Recognition of SecB by a minibinder

The surface that this minibinder covers on the preprotein translocase subunit SecB, from Flavobacteriaceae, combines the exposed edge of a strand, a neighbouring loop and one face of a helix. The 69-residue binder lays a short strand along that edge and rests its two helices against the target's helix and its surroundings. All structures and binding effects described here come from computation rather than experiment.

The target sequence, which may be one domain of the protein, is: MTETKKASFTLKKFAVPNFSYNESKENPELNLSFDVSGEYQKADGIFNLILDFKGNNGDNNQNVISAKVVGIFKFSEVIDLKEIPEYFYTNAIAIIFPYLRSFVSTLTLQANTGVIILETLNLTGLKNVLKEKTKTI

The starting binder is: SVSMRNRPGDRARQVRQLLASFDLIEANLARMKKSADDRAERREIEQRQALARINKELFQALLRQLEDN

Here is the predicted structure of the unmutated complex.
Amino acid sequence: MTETKKASFTLKKFAVPNFSYNESKENPELNLSFDVSGEYQKADGIFNLILDFKGNNGDNNQNVISAKVVGIFKFSEVIDLKEIPEYFYTNAIAIIFPYLRSFVSTLTLQANTGVIILETLNLTGLKNVLKEKTKTI
Amino acid sequence: SVSMRNRPGDRARQVRQLLASFDLIEANLARMKKSADDRAERREIEQRQALARINKELFQALLRQLEDN
């Protein structure tokens, strides 16, 4: 029996091309904000996921950490933007978030200012934003 | 954009959660290596695998310190 598989995709590359860190206090409570968008290259089946992250001190709202994360995904088939399955948006964010979490903790570990660890977060709202803010290029 | 709060918590639990993230990263890097197009790409992925292992070991050491006190 041949089962129809979900549309397949793989993470081809990730990077954090831009970040900043400014110590506040050891292990601060942070207000986090996430902005996510996508750029879809239909001809090549390439999806660029861009996640902008900020963590501001919860008391004075001063920026403690910011990072731009770029994830490049490749689909196994050439599909239209509107044919990208819903599970891609959820799964792509789930794939990228461990990289962001690990980056924040590794950076602050090496900075020797107290390790900042992002908690498990409800990422459901991000999938809708990503889908809404994805465009073909 | 989505906003939420990140509070200080149980440090050992947080580090164990972070270690699970490194496991996911290692799994993704292994998959990327299987789909690599040439030797240069494969070598870059192998370098990232090595760095992920080193970083994982650093946080494993931190976890031991937190549990030993």
């Amino acid at each position: 029996m041949t089962e129809t598989k979900k549309a397949s995709f793989t993470l081809k590359k990730f990077a954090v091309p831009n970040f900043s860190y400014n110590e506040s206090k050891e292990n601060p409570e942070l207000n986090l904000s996430f902005d996510v968008s996508g750029e879809y290259q239909k001809a090549d089946g390439i999806f660029n996921l861009i996640l902008d992250f900020k963590g501001n001190n919860g008391d004075n709202n001063q920026n403690v950490i910011s990072a731009k994360v770029v994830g490049i995904f490749k689909f196994s088939e050439v599909i239209d933007l509107k044919e990208i399955p819903e599970y891609f948006y959820t799964n792509a964010i789930a794939i990228i978030f461990p990289y962001l979490r690990s980056f924040v903790s590794t950076l602050t570990l090496q900075a020797n200012t107290g390790v900042i660890i992002l908690e498990t977060l409800n990422l459901t709202g991000l999938k809708n934003v990503l889908k809404e803010k994805t465009k073909t290029i | 954009s989505v906003s939420m709060r990140n509070r200080p918590g149980d440090r050992a639990r947080q580090v164990r959660q972070l270690l699970a993230s490194f496991d996911l990263i290692e799994a993704n890097l292994a998959r990327m290596k299987k789909s690599a197009d040439d030797r240069a790409e494969r070598r870059e992925i192998e370098q990232r695998q090595a760095l992920a292992r080193i970083n994982k070991e650093l946080f494993q050491a931190l976890l031991r310190q937190l549990e030993d006190n």

In this first baseline, binder residues Val2, Met4 and Asn6 make backbone hydrogen bonds with target residues Phe34, Leu32 and Leu30. The binder's first helix runs from the target loop around Glu119, past Pro98, toward Lys12, and its second helix meets target Leu109. Each variant is compared with the baseline, the best design so far.

The first variant combines R5N, P8N and I25F, and predicted binding is much weaker. Binder Arg5 forms a salt bridge with target Glu29 and a hydrogen bond with Asn31, which the shorter, neutral asparagine loses. Binder Asn8 bonds to the backbone of target Asn27 but gives up proline's contact with Pro28 and Glu29, while binder Phe25 trades target Pro98 for Phe14. Any of these losses may contribute, and the baseline stands.

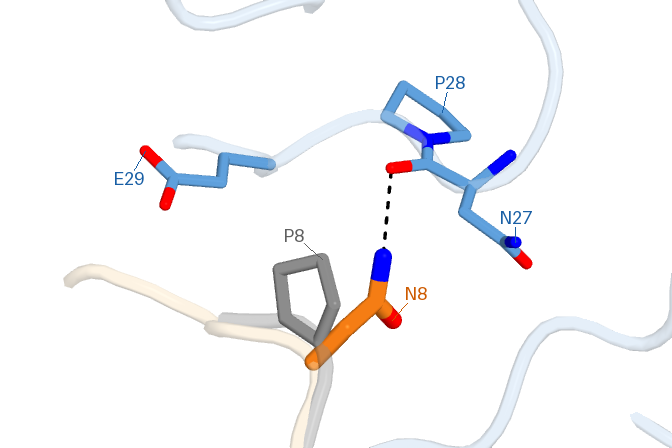
The P8N swap beside target Asn27, Pro28 and Glu29, with the old side chain in gray, the new one in orange and target residues in blue. Throughout, dashed lines are the polar contacts of just the one model drawn; a bond that most other predictions lack is treated as absent in the text.

With N6D and I25L, the modelled interface deteriorates sharply. Binder Asn6 normally hydrogen-bonds to the backbone of target Ile117 and Glu119, and binder Ile25 lies against target Pro98 and Tyr99. The variant cannot be placed reliably, so its contacts are unknown. One plausible cause is that aspartate lacks the amide's hydrogen-bond donor and brings a charge close to backbone oxygens.

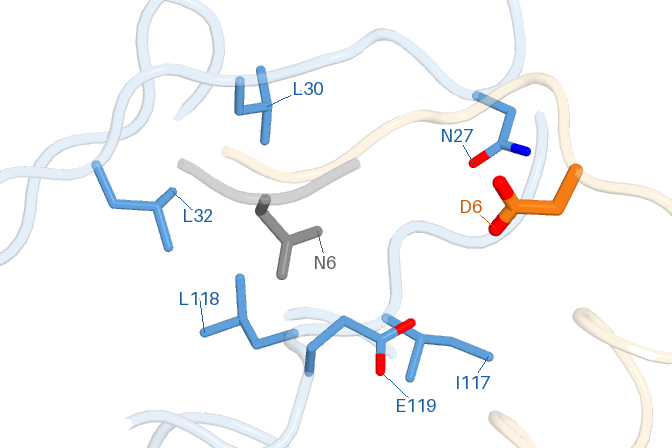
N6D, with the variant laid onto the baseline pose, among target Leu30, Leu32, Ile117, Leu118 and Glu119.

L18S, I25V and L58V together are predicted to weaken binding. Binder Leu18 spans Arg101, Ser102 and Ser105 on the target helix, whereas serine offers a hydrogen bond to Ser105 and a contact with target Ile117. Both valines keep their predecessors' partners. Every side chain shrinks, so the likely cost is less buried nonpolar surface.

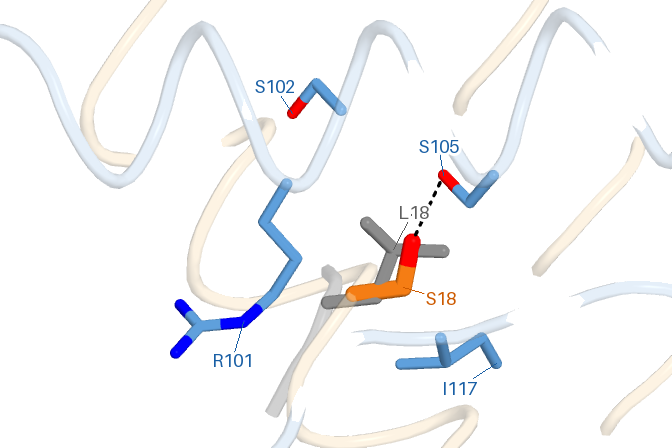
L18S with target Arg101, Ser102, Ser105 and Ile117.

The swaps M4W, R5Y and N55S are expected to reduce affinity. Binder Met4 nestles among target Leu32, Phe34 and Leu121; tryptophan keeps the backbone pairing, but its side chain leaves Leu32 and reaches Asn122, Leu123 and Leu126. Binder Tyr5 replaces the salt bridge to target Glu29 with a hydrogen bond, and binder Ser55 loses a faint contact with target Thr106. The larger rings apparently do not repay what is lost.

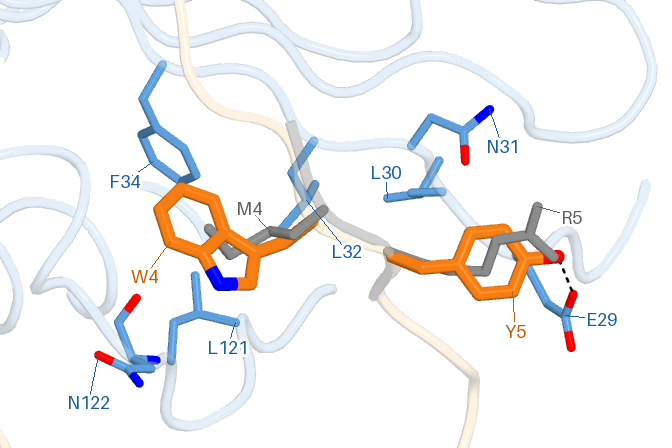
M4W and R5Y along target Glu29, Asn31, Leu32, Phe34 and Leu121.

When R11S accompanies F59W, the modelled interaction gets weaker. Binder Arg11 hydrogen-bonds to target Asn27 and the backbone of Val115, linking separate loops, while serine makes no lasting contact. Binder Trp59 stays on target Ser105 and Leu109 and exchanges Thr106 for Val115. The missing arginine link is the more obvious suspect, though it is not tested alone.

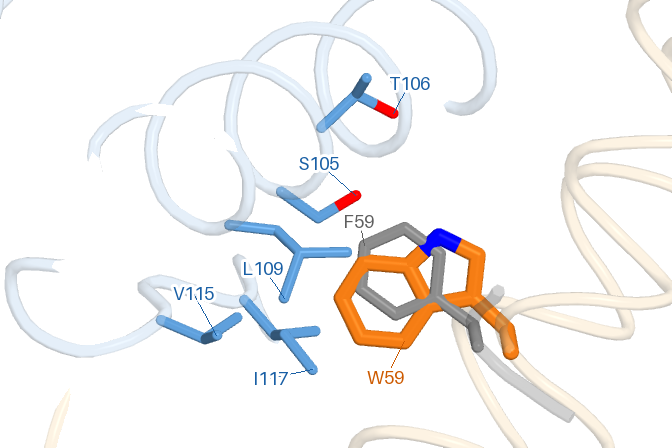
F59W near target Ser105, Thr106, Leu109, Val115 and Ile117.

For M4Q, Q14R and N28A, predicted binding is weaker. The binder strand slips out of register: its Val2 pairs with target Leu32 instead of Phe34, and its Gln4 takes over Asn6's bonds to target Leu30, Ile117 and Glu119. This suggests that the pattern of nonpolar and amide side chains helps align the strand. Binder Arg14 gains a salt bridge to target Glu119, but binder Arg5 loses its bridge to target Glu29. Binder Ala28 only grazes target Tyr99.

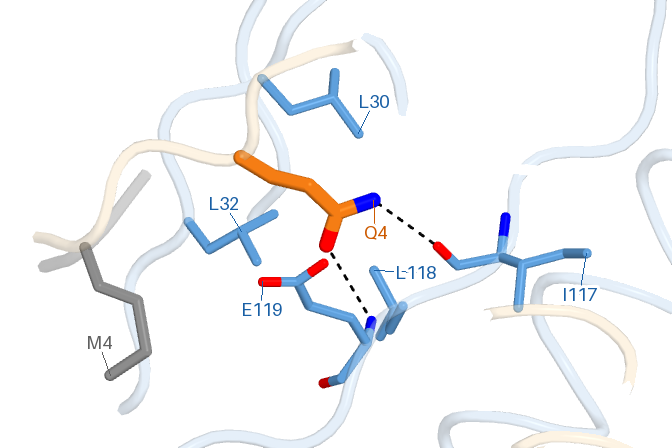
M4Q, with the old binder laid onto the new pose, beside target Leu30, Leu32, Ile117, Leu118 and Glu119.

Pairing N28L with L58W is predicted to weaken binding. Binder Leu28 settles against target Ile95 and Tyr99, which asparagine hardly reaches, and binder Trp58 adds target Gln110 to its contact with Leu109. Binder Ile25 does lose target Pro98, but the contacts otherwise fail to explain the decline.

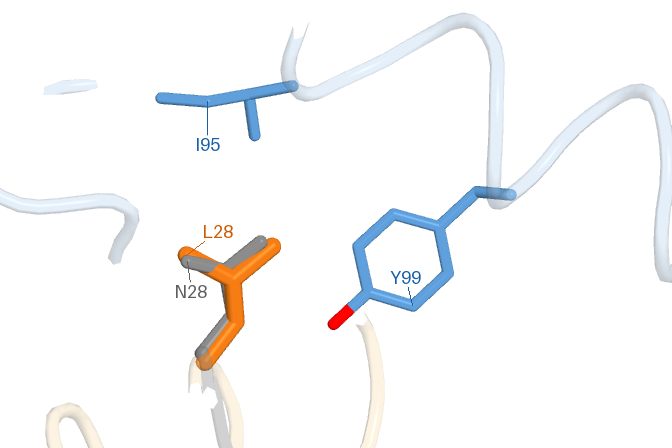
N28L facing target Ile95 and Tyr99.

The modelled interface deteriorates with R7K, Q14V and M32E. Binder Lys7 stays beside target Glu29 without arginine's salt bridge. Binder Val14 still touches target Ile117 and Glu119, but its side chain cannot supply glutamine's hydrogen bond to Glu119. Binder Glu32 loses methionine's contact with target Leu11 and forms no salt bridge with target Lys12, despite their opposite charges. These losses may add up.

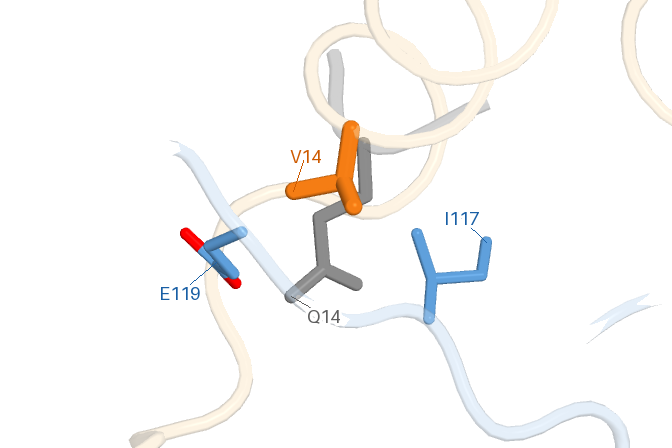
Q14V next to target Ile117 and Glu119.

R7T with L62Y leaves predicted binding essentially unchanged. Binder Thr7 substitutes a hydrogen bond for the salt bridge to target Glu29, and binder Tyr62 sits more fully against target Val115 than leucine does. The effects may be small or may cancel. The starting design remains the baseline.

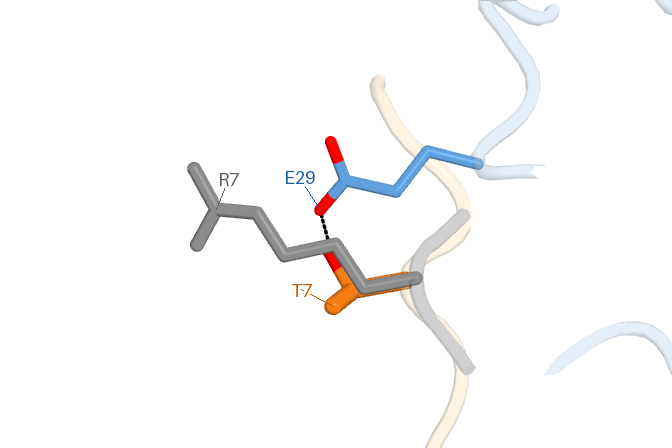
R7T beside target Glu29.

A variant carrying N6I, R11L and R48E is expected to reduce affinity. Binder Ile6 preserves the strand pairing and the contacts with target Leu32 and Leu118, but cannot hydrogen-bond to the backbone of Ile117 and Glu119. Binder Leu11 likewise drops the bonds to target Asn27 and Val115, and binder Glu48 loses a marginal contact with target Phe14. Nonpolar side chains seem poor substitutes where the target's loops offer hydrogen-bond partners.

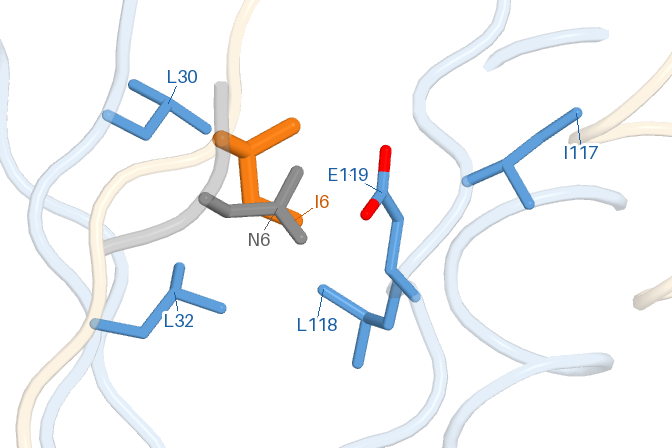
N6I among target Leu30, Leu32, Ile117, Leu118 and Glu119.

With Q17L and N28Q, predicted binding is stronger. Both original residues only skim the target. Binder Leu17 now rests against target Arg101 and Glu119, probably using the hydrocarbon stems of these charged side chains. Binder Gln28, one methylene longer than asparagine, reaches target Leu11, Ile95 and Tyr99, and a salt bridge appears between binder Asp37 and target Lys12. The credit cannot be divided, and both swaps enter the baseline.

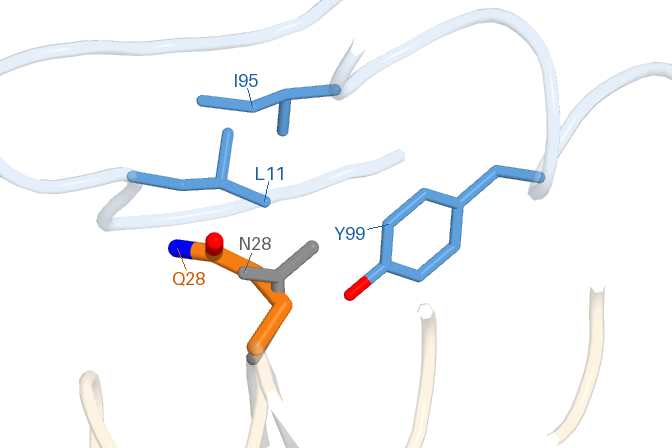
N28Q with target Leu11, Ile95 and Tyr99.

Adding L29Q and S35A makes the modelled interaction stronger. Binder position 29 has only a glancing contact with target Tyr99 before and after. Binder Ala35 fits against target Thr10, which serine merely brushes. Alanine also favors helices, and glutamine may suit a partly exposed site, so part of the gain could arise within the binder. Both swaps are carried forward.

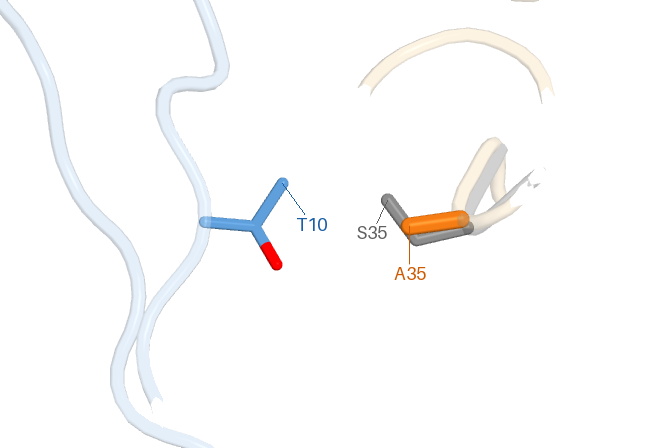
S35A next to target Thr10.

On this baseline, N6D and L17E are predicted to weaken binding greatly. The binder shifts, its Asp6 holds no stable contact, and its Val2 and Met4 lose their backbone bonds to target Phe34 and Leu32. Binder Glu17 has a backbone hydrogen bond with target Arg101 in place of leucine's packing. Both variants containing N6D fare badly, which implicates aspartate without isolating it.

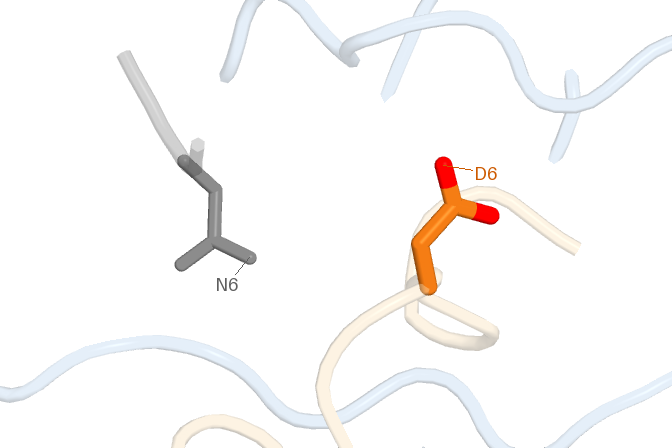
N6D, with the old binder laid onto the new pose and no target residue near enough to be drawn.

S1N, S3R and Q28T come next, and the modelled interface improves. Binder positions 1 and 3 remain peripheral, while binder Thr28 keeps target Leu11 and Tyr99 but releases Ile95. The gains lie elsewhere: the backbone of binder Gly9 bonds to target Glu119, binder Gln14 bonds to the backbone of target Ile117, and binder Leu18 touches that same isoleucine. The first helix may be seated better against the loop, though the responsible swap is unclear. All three join the baseline.

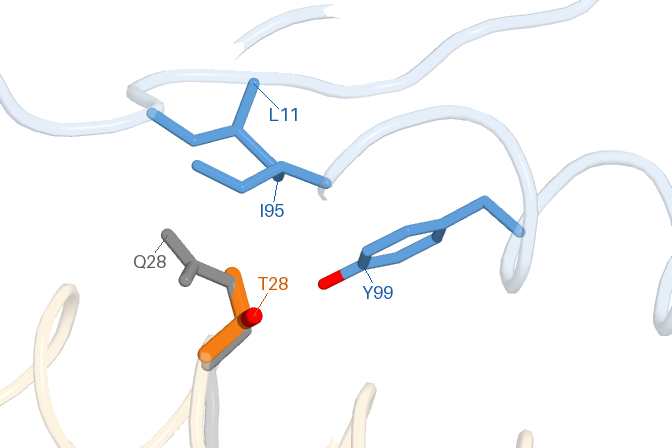
Q28T facing target Leu11, Ile95 and Tyr99.

Predicted binding is far weaker with M4Y, R11S and Q14H. Binder Tyr4 retains methionine's partners and adds target Asn122, but binder Ser11 loses target Asn27 and Val115, and binder His14 touches target Ile117 without glutamine's hydrogen bonds. Target Glu119 also loses its bonds to binder Gly9 and Arg13. Disruption of this polar network probably outweighs any gain from tyrosine.

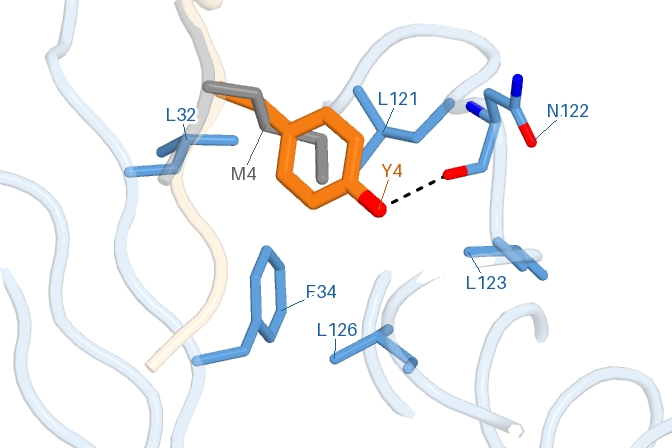
M4Y among target Leu32, Phe34, Leu121, Asn122, Leu123 and Leu126.

Q14L and L17W are expected to reduce affinity substantially. Binder Leu14 keeps only a nonpolar contact with target Ile117, forfeiting the hydrogen bonds to that residue and Glu119. Binder Trp17 leaves target Arg101 and Glu119 and scarcely reaches Thr120, and the bond from binder Gly9 to target Glu119 disappears. The loop again seems to need a polar partner, and the bulky ring may not fit where leucine does.

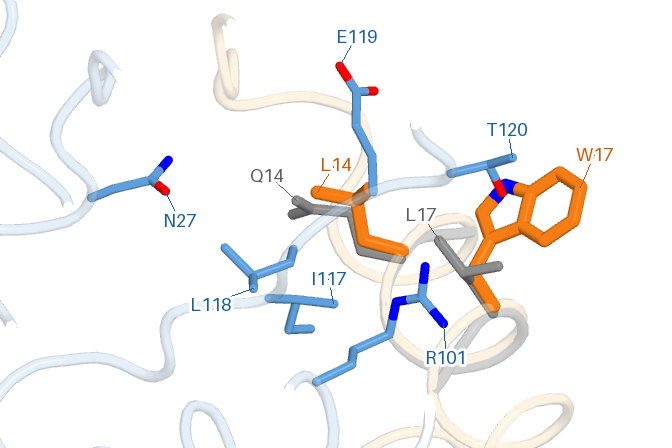
Q14L and L17W near target Arg101, Ile117, Glu119 and Thr120.

With R3H, L17F and L18A, the modelled interaction gets much weaker. Binder His3 stays at the margin, like the arginine before it. Binder Phe17 exchanges target Arg101 for Thr120, while binder Ala18 keeps target Ile117 but loses Arg101, Ser102 and Ser105. Uncovering this part of the target helix is a likely cause, in keeping with the earlier variant containing L18S. The baseline is retained.

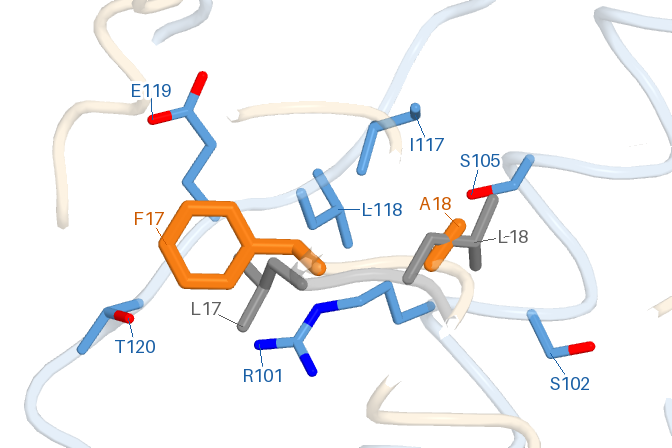
L17F and L18A with target Arg101, Ser102, Ser105, Ile117, Glu119 and Thr120.

The best design overall carries S1N, S3R, Q17L, N28T, L29Q and S35A. Its predicted binding is much stronger than that of the starting binder, and its interface is modelled with confidence.

Its sequence is: NVRMRNRPGDRARQVRLLLASFDLIEATQARMKKAADDRAERREIEQRQALARINKELFQALLRQLEDN

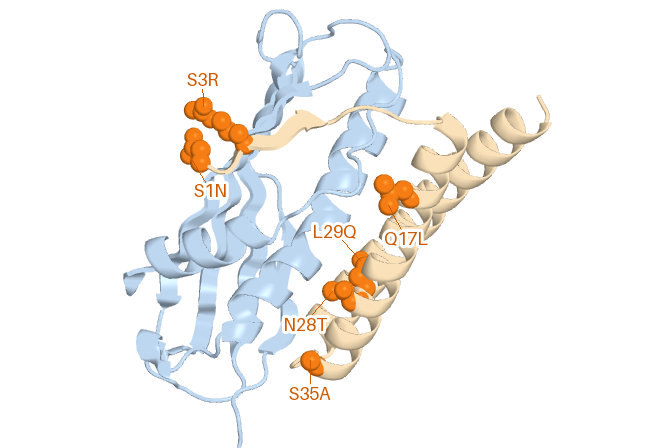
The whole final complex, with the target in pale blue, the binder in pale orange and side chains that differ from the start as orange spheres.

The predictions favor a binder strand held in register along target Leu30 to Phe34, with a flexible nonpolar methionine at binder position 4, arginine at 5 for target Glu29, and asparagine at 6 for the target loop's backbone. They also favor a polar network in which binder Arg11 links target Asn27 and Val115 while binder Gly9, Arg13 and Gln14 engage target Glu119. Along the target helix, the preferred binder residues are leucine at 17, 18 and 58, isoleucine at 25 and phenylalanine at 59, with compact threonine at 28 and alanine at 35 near target Leu11 and Thr10.

Because the swaps come in groups, these preferences are inferences. The models argue against aspartate at binder position 6, replacing Arg11 or Gln14, shrinking Leu18, and placing large rings at 4 or 17. On this surface, predicted gains come from modest changes at lightly engaged positions that leave the strand pairing and the loop's hydrogen bonds intact.